# Editing a minibinder against a bacterial four helix bundle protein

The target is a bacterial four helix bundle protein, or possibly one domain of it.

Target sequence: MEKSSSCGFEGLVVWQKAHQFVLDVYKKTKLYPKEELFGLTSQYRRAAVSIAANIAEGYGKKGLNDKLRFYNISEGSINECRYYIILSRDLEYVNVADSESLYTELTTVQKLLFSYSQTIKRNSLSPNPQLQTPNSQLQTPNS

Starting binder sequence: MSKEAKIRILQSMIEQLEEHIKQDEKMLAAGEGDPEQVRESIAVNKEVVEDIKTEIEEIKRAQ

In silico complex, binder last:
Amino acid sequence: MEKSSSCGFEGLVVWQKAHQFVLDVYKKTKLYPKEELFGLTSQYRRAAVSIAANIAEGYGKKGLNDKLRFYNISEGSINECRYYIILSRDLEYVNVADSESLYTELTTVQKLLFSYSQTIKRNSLSPNPQLQTPNSQLQTPNS
Amino acid sequence: MSKEAKIRILQSMIEQLEEHIKQDEKMLAAGEGDPEQVRESIAVNKEVVEDIKTEIEEIKRAQ
Repeated sequence: MEKSSSCGFEGLVVWQKAHQFVLDVYKKTKLYPKEELFGLTSQYRRAAVSIAANIAEGYGKKGLNDKLRFYNISEGSINECRYYIILSRDLEYVNVADSESLYTELTTVQKLLFSYSQTIKRNSLSPNPQLQTPNSQLQTPNS
Repeated sequence: MSKEAKIRILQSMIEQLEEHIKQDEKMLAAGEGDPEQVRESIAVNKEVVEDIKTEIEEIKRAQ
């Protein structure tokens, strides 16, 4: 789905990349052994979904502290997924090339979440609102 | 999703990140904000733009 100009969390590059990671996790874990369905498969998918879902929820919050709380949850879920990528590789559920691709994909999400969080902090800590251009930071999803 | 559609989405991400970089560069030139935080945001976003460009080239090379 094409995002046009200003719509909600769907316009955030960090969310778009997190969502793509979620889809790739579902695609890969579909091939996991059936005995993992309620084990690693379930845990990995939950952690991946948590990344994108908490970015979306934080976007909807008005206060800085509330936003950062949700982005911090996303960060924790990113670290959880890094472990599941390593574990999946070492259990030979995912080959090395695909594991490296997922790890790189997740690193991009982490970089974007860092940049976006810094933008949110910076916007809230500017003590001079008359000199601020609030629409550029709060309306545009790019960092 | 087709290769062309994937590339178009990735190009849109680059455009959005490049716009944010331009806004941050204006902020530095105007002396607004914490300059070290703004420089760090620029550096991170530039790095991601290069990562996305690489991803586009890999998609094109795949067929």

All structures and outcomes here come from computation, not from laboratory measurement.

1. Is the S12E, E55Q variant predicted to bind the target more tightly than the starting design? Result: No, predicted binding is weaker. Binder Ser12, in helix 1, has no steady target contact, while Glu55, in helix 2, forms a salt bridge with target Lys17. Glutamine lacks the charge for that bridge, a plausible cause, but the variant cannot be placed reliably on the target. The starting design stays.

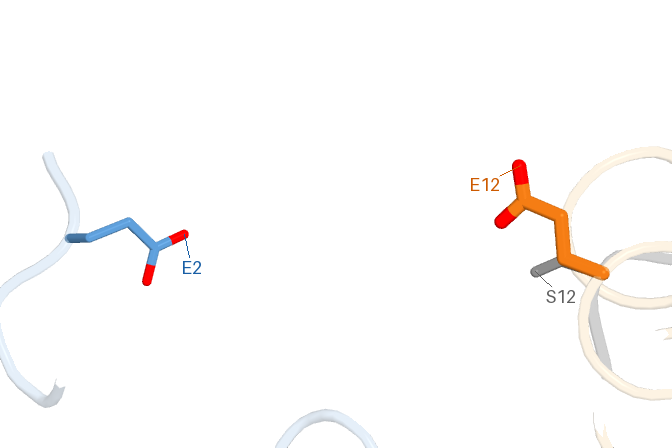
S12E is shown with target Glu2, with the old side chain in gray, the new one in orange and the target in blue. Here and below, any dashes link polar atoms that lie close in one sampled model; the text counts only contacts that most of the models share.

2. Is the E15A, H20N, V44I variant likely to gain or lose affinity? Result: Likely neither; predicted affinity holds. Binder positions 15 and 20, in helix 1, make no steady contact before or after. In helix 2, Ile44 rests against target Lys111 and Phe114 as valine does, which suggests room for an extra carbon, although the binder shifts. The edits are not kept.

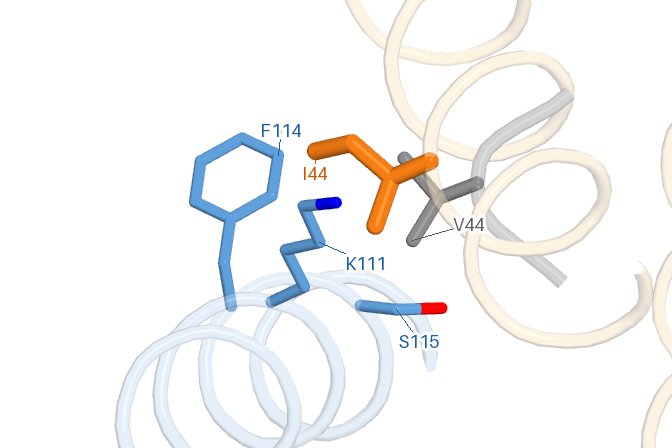
V44I is shown with target Lys111, Phe114 and Ser115.

3. What do L10N and E32I do to predicted binding? Result: They leave it about unchanged. Binder position 10, in helix 1, only grazes target Lys17 with either side chain. In the loop, Glu32 brushes target Leu131, whereas Ile32 finds no steady partner. The binder shifts, but these marginal contacts seem to matter little, and neither edit is carried forward.

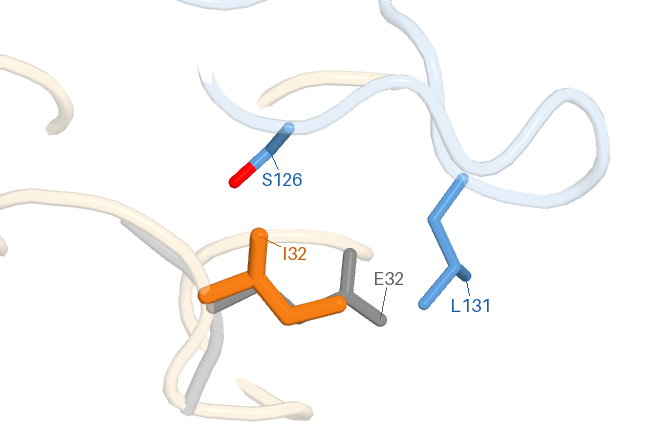
E32I is shown with target Ser126 and Leu131, with the old binder laid onto the new pose.

4. Do Q16S, Q37T and V48N leave predicted binding intact? Result: No, they impair it. Beforehand, binder Gln16 lies against target Val13, Gln37 skims target Gln118 and Arg122, and Val48, in helix 2, nestles against target Lys111 and Leu112. The variant has no dependable pose. Shortening residue 16 or putting a polar amide beside a leucine could each cost packing. All three edits are dropped.

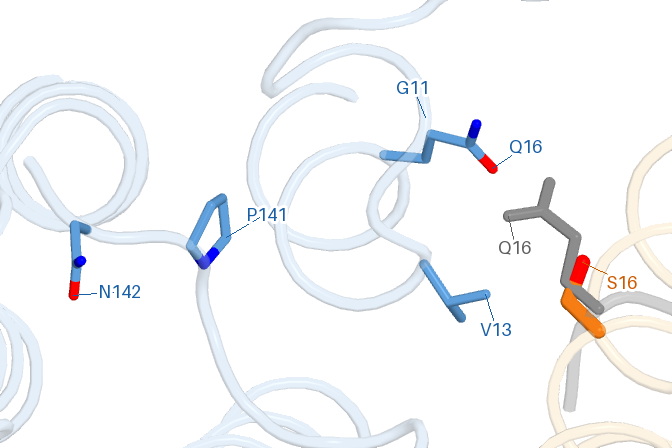
The binder's Q16S edit is shown with target Gly11, Val13 and Gln16.

5. Is the E15M, D51G, E55R variant expected to bind worse than the best design so far? Result: Yes, it is predicted to be worse, and is discarded. Binder Glu15 has no steady partner, but Asp51 and Glu55, in helix 2, form salt bridges with target Lys111 and Lys17, respectively. The new contacts are uncertain. Glycine removes one charge and may loosen the helix, while arginine reverses the other and may repel the lysine.

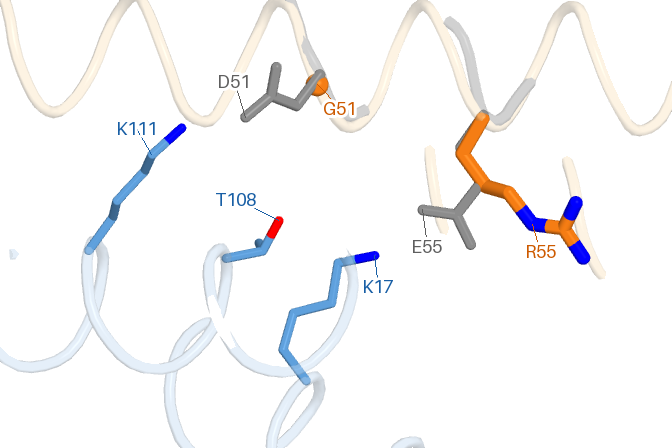
E55R and D51G are shown with target Lys17, Thr108 and Lys111, with the variant laid onto the earlier design's pose.

6. Do H20N and V48W give better predicted affinity than the best design so far has? Result: No, far poorer predicted affinity. No trustworthy pose emerges, and the edits are dropped. H20N is tolerated in variant 2, so suspicion falls on V48W. Tryptophan may be too bulky for the space that binder Val48 fills against target Lys111 and Leu112.

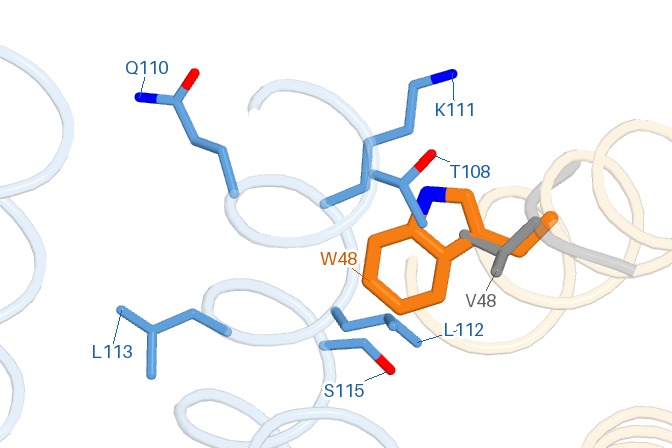
V48W is shown with target Thr108, Lys111, Leu112 and Ser115, with the variant laid onto the earlier design's pose.

7. Is the I9R, H20D, N45D variant modelled to bind more tightly than the best design so far? Result: No, modelled binding is weaker. Binder Ile9 and His20, in helix 1, lack steady contacts, while Asn45, in helix 2, hydrogen bonds to target Ser115. Aspartate would put a charge there and remove a hydrogen bond donor, but with the pose unresolved, no single edit can be blamed. The starting design remains.

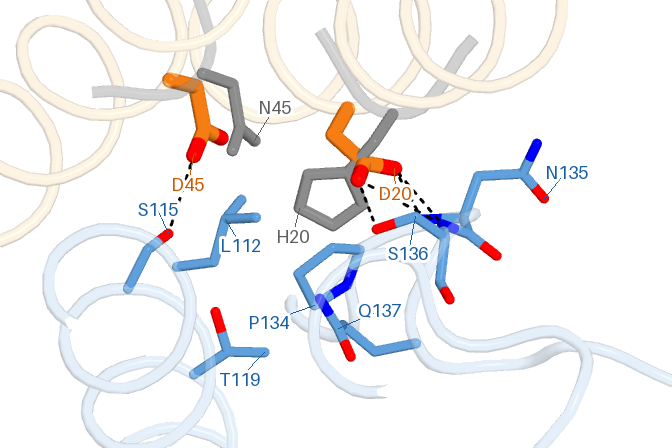
H20D and N45D are shown with target Leu112, Ser115, Thr119 and Asn135.

8. Is the S12N, H20Q, Q23E variant likely to gain or lose affinity? Result: It is predicted to gain a great deal. All three edits lie in helix 1. Positions 12 and 23 have no steady contact before or after, while Gln20, unlike histidine, lightly touches target Thr119 and Arg122 as the binder shifts. Added negative charge may suit that arginine, but the contacts do not explain so large a gain. This becomes the best design so far.

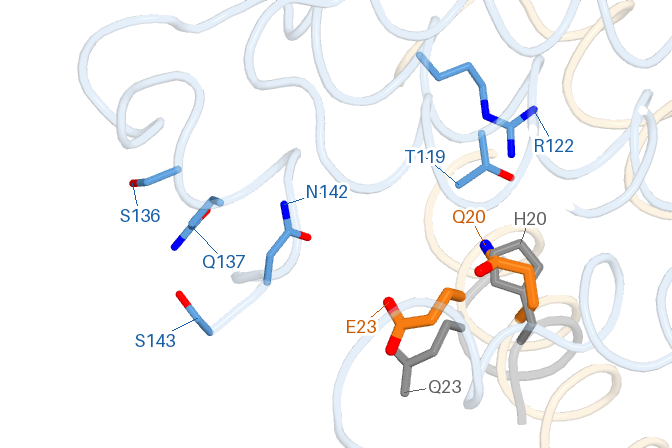
H20Q and Q23E are shown with target Thr119 and Arg122.

9. What do I9K and V48W do to computed binding? Result: They impair it severely. Binder Ile9 has no regular partner, whereas Val48 sits against target Lys111 and Leu112. The variant cannot be positioned with confidence and is set aside. Tryptophan at 48 has now accompanied a large loss with different companion edits, strengthening the inference that it does not fit.

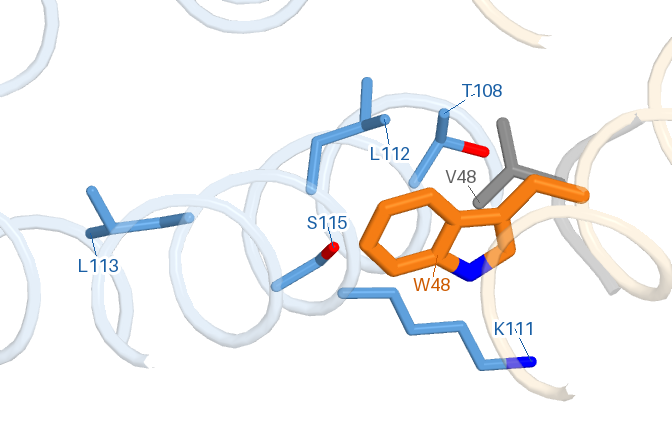
V48W is shown with target Thr108, Lys111, Leu112 and Ser115.

10. Do M27S and V48Q leave predicted binding intact? Result: No, they greatly impair it, and neither is kept. Binder Met27, in helix 1, leans on target Arg122, which serine hardly reaches. Gln48 keeps valine's contact with target Leu112 but not with Lys111. As the binder shifts, its Gln16 gains a hydrogen bond to the backbone of target Val13, and its Val44 meets target Leu112. However, binder Met13, Leu17 and Asn45 lose their respective contacts with target Lys17, Leu112 and Ser115, so the disturbance appears to spread across both helices.

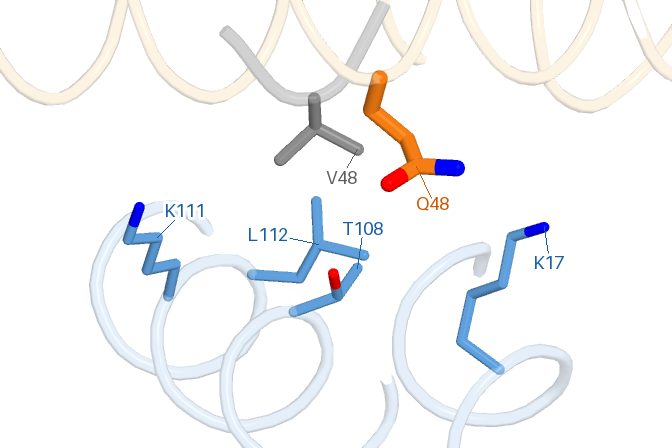
V48Q is shown with target Lys17, Thr108, Lys111 and Leu112.

11. Is the I9N, V48T variant expected to bind worse than the best design so far? Result: Yes, it is predicted to be far worse. Threonine is close to valine in shape but would bring a hydroxyl to the greasy contact with target Leu112 and the stem of Lys111. That suggests position 48 needs nonpolar character as well as a suitable size. Still, the pose is uncertain, and losing binder Ile9 may matter despite its lack of steady contact. Both edits are dropped.

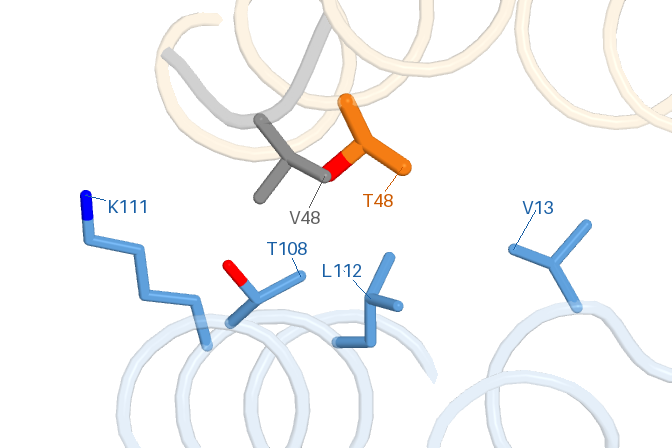
V48T is shown with target Val13, Thr108, Lys111 and Leu112.

12. Do I9T and E40L give better predicted affinity than the best design so far has? Result: No, poorer predicted affinity. Binder Thr9 picks up a faint contact with target Gln16, and Leu40, in helix 2, lies against target Phe114 just as glutamate does. The binder shifts, but these contacts offer no clear reason for the loss. Neither edit is retained.

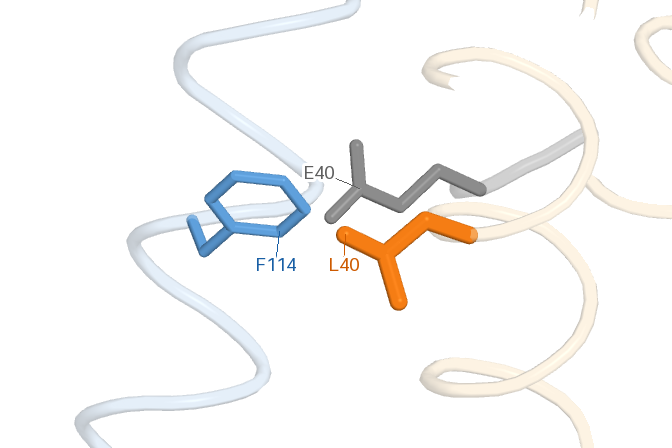
E40L is shown with target Phe114.

13. Is the I9V, E47L variant predicted to bind more tightly than the best design so far? Result: No, predicted binding is much weaker. Binder Glu47, in helix 2, forms a salt bridge with target Lys111 that leucine cannot make. This seems a likelier cause than trimming Ile9, which has no steady contact, but the edits are not tested separately and the new pose is unreliable. The variant is discarded.

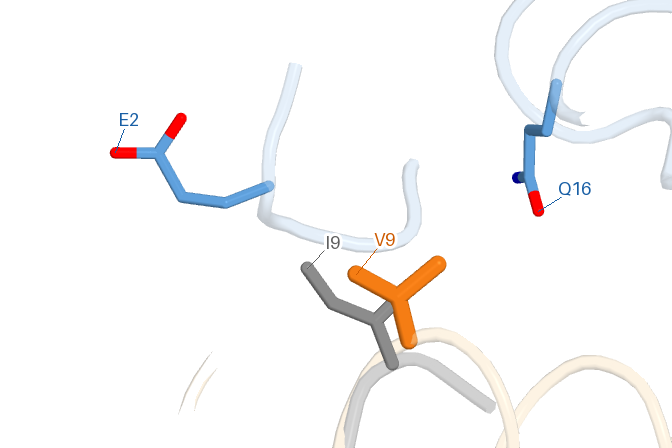
I9V is shown with target Glu2 and Gln16, with the variant laid onto the earlier design's pose.

14. Is the E40R, S41A variant likely to gain or lose affinity? Result: It is predicted to gain affinity. Binder Arg40 keeps glutamate's contact with target Phe114. Next to it, Ser41 by now hydrogen bonds to target Arg122, and alanine trades that bond for packing against target Ser115 and Gln118. A small, helix-favoring residue may sit well there, though either edit could supply the gain. Both are carried forward.

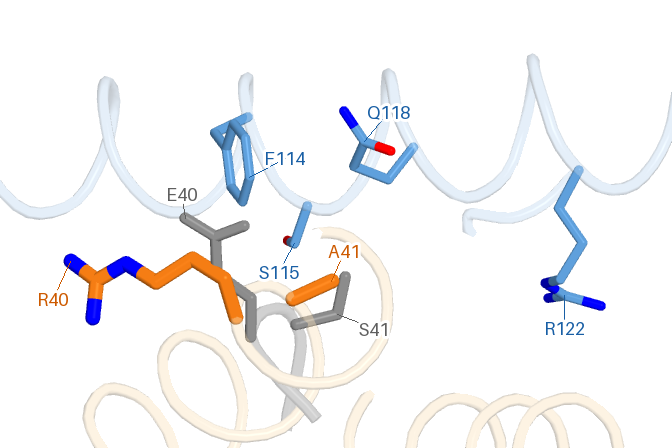
S41A and E40R are shown with target Phe114, Ser115, Gln118 and Arg122.

15. What do E19H and Q20D do to predicted binding? Result: They enhance it, and both are kept. Binder position 19, in helix 1, has no steady contact either way. In the preceding design, Gln20 rests on target Thr119 and hydrogen bonds to it and to target Asn135. Asp20 instead forms a salt bridge with target Arg122, and binder Glu23 settles against the same arginine. Charge pairing plausibly helps. Asp20 also appears in the losing variant 7, so any benefit may depend on the surrounding sequence or be outweighed by other edits.

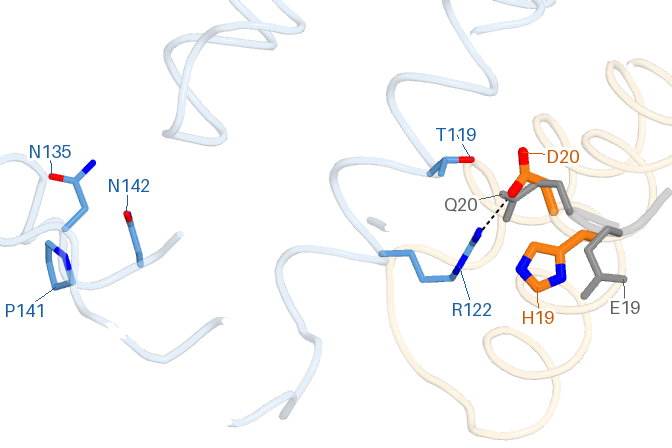
Q20D and E19H are shown with target Thr119, Arg122 and Asn135.

16. Do D20L, R40H and I52M leave modelled binding intact? Result: No, they sharply impair it. In helix 2, binder His40 and Met52 preserve the contacts with target Phe114 and Lys17, but in helix 1, Leu20 loses the bridge to target Arg122. The binder shifts, bringing its Val44 onto target Phe114 while its Glu23, Gln37 and Ala41 leave target Arg122, Phe114 and Ser115, respectively. The missing charge is a reasonable suspect, though it is not isolated. The edits are dropped.

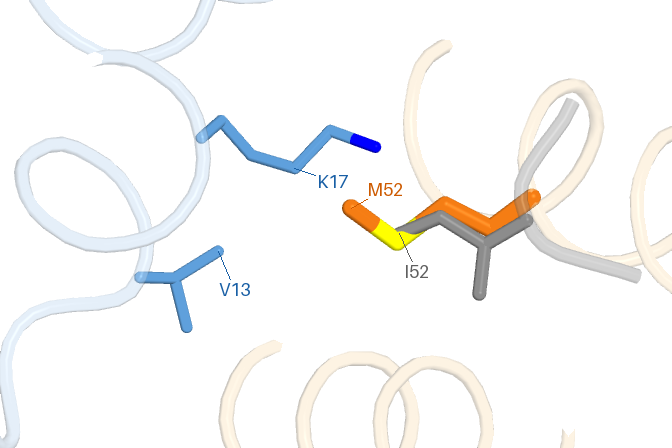
I52M is shown with target Val13 and Lys17.

17. Is the E23Q, D24A variant expected to bind worse than the best design so far? Result: Yes, it is predicted to be much worse, and is not kept. In helix 1, binder Glu23 lies against target Arg122 and Asp24 forms a salt bridge with it. Gln23 loses its hold, Ala24 scarcely reaches the arginine, and even the unedited Asp20 loses its bridge. The three acidic residues appear to work as a group.

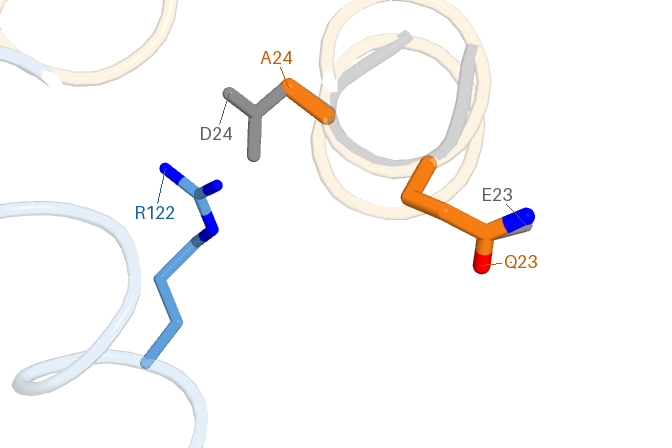
D24A and E23Q are shown with target Arg122, with the old binder laid onto the new pose.

18. Do Q37L and V44I give better predicted affinity than the best design so far has? Result: No, about equal predicted affinity. In helix 2, binder Leu37 meets target Phe114 as glutamine does. Ile44 keeps target Lys111 and adds Phe114 and Ser115, but binder Leu17 parts from target Leu112, and binder Val48 from target Thr108 and Lys111. The gains and losses may cancel. Neither edit is adopted.

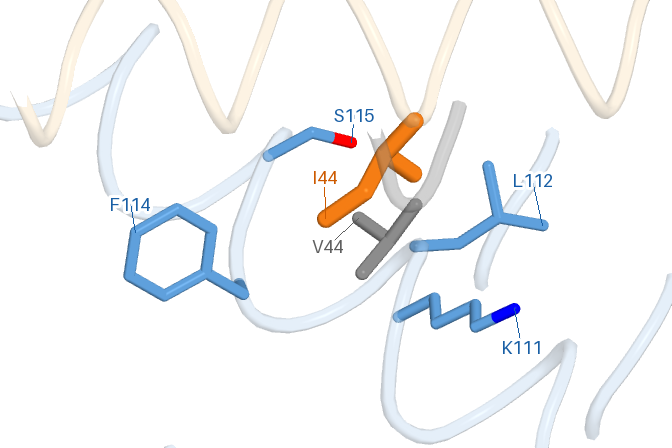
V44I is shown with target Lys111, Leu112, Phe114 and Ser115.

19. Is the M13K, R40V variant predicted to bind more tightly than the best design so far? Result: No, predicted binding is far weaker. Binder Met13, in helix 1, spreads across target Val13, Gln16 and Lys17, and binder Arg40 rests on target Phe114. Lysine at 13 could be repelled by target Lys17, and valine at 40 may be too short to reach the ring. Without a credible pose, both ideas remain inferences. The edits are discarded.

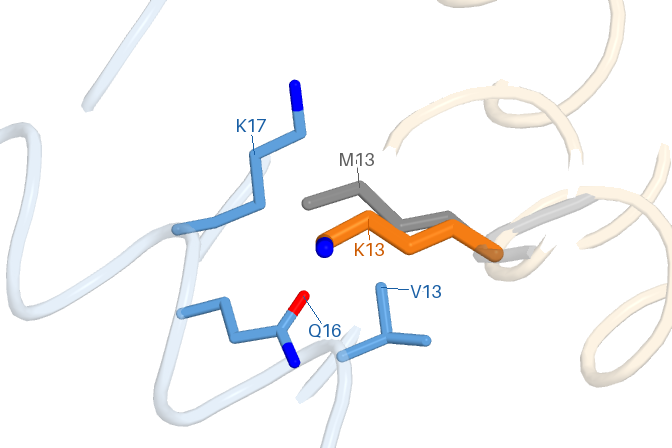
M13K is shown with target Val13, Gln16 and Lys17, with the variant laid onto the earlier design's pose.

The best design overall is variant 15, which differs from the start by S12N, E19H, H20D, Q23E, E40R and S41A. It is predicted to bind far better than the starting design, and its interface is modelled with confidence.

Final binder sequence: MSKEAKIRILQNMIEQLEHDIKEDEKMLAAGEGDPEQVRRAIAVNKEVVEDIKTEIEEIKRAQ

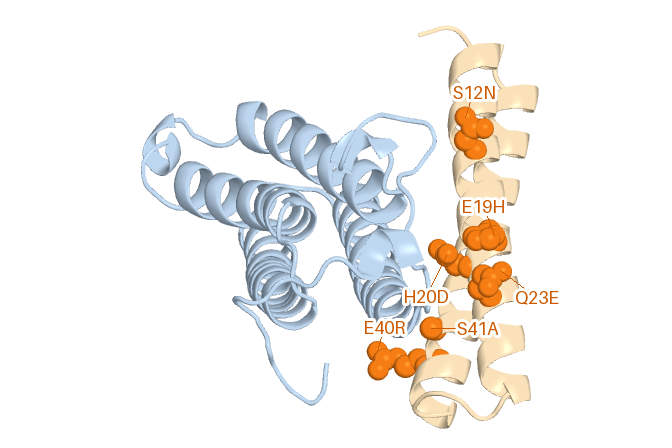
The whole final complex is shown with the target in pale blue, the binder in pale orange and the side chains that differ from the start as orange spheres.

What does this target want from a binder? The predictions favor acidic side chains facing its positive charges. Binder Asp20 and Asp24 form salt bridges with target Arg122, with Glu23 and Met27 packed alongside. Binder Glu47 pairs with target Lys111, and binder Glu55 with target Lys17.

Between these charges, the predictions favor closely fitting nonpolar side chains. Binder Met13 and Leu17 cover target Val13, binder Ile52 meets target Lys17, and the compact Val48 fits against target Thr108, Lys111 and Leu112. Position 44 appears to accept valine or isoleucine. Neutral amides supply hydrogen bonds, from binder Gln16 to the backbone of target Gly11 and from binder Asn45 to target Ser115. Binder Gln37 and Arg40 lie against target Phe114, and Arg40 is favored in combination with a small alanine at 41.

The predictions argue against removing or reversing the interface's acidic charges, placing a bulky or polar residue at 48, adding charge at 13 or 45, and shortening residue 16 or 27. Every variant that replaces Ile9 also fares worse, although that residue has no steady target contact. Because each edit comes with others, these preferences are inferred from combinations, and they are best supported where a pattern repeats, as at binder Val48 and around target Arg122.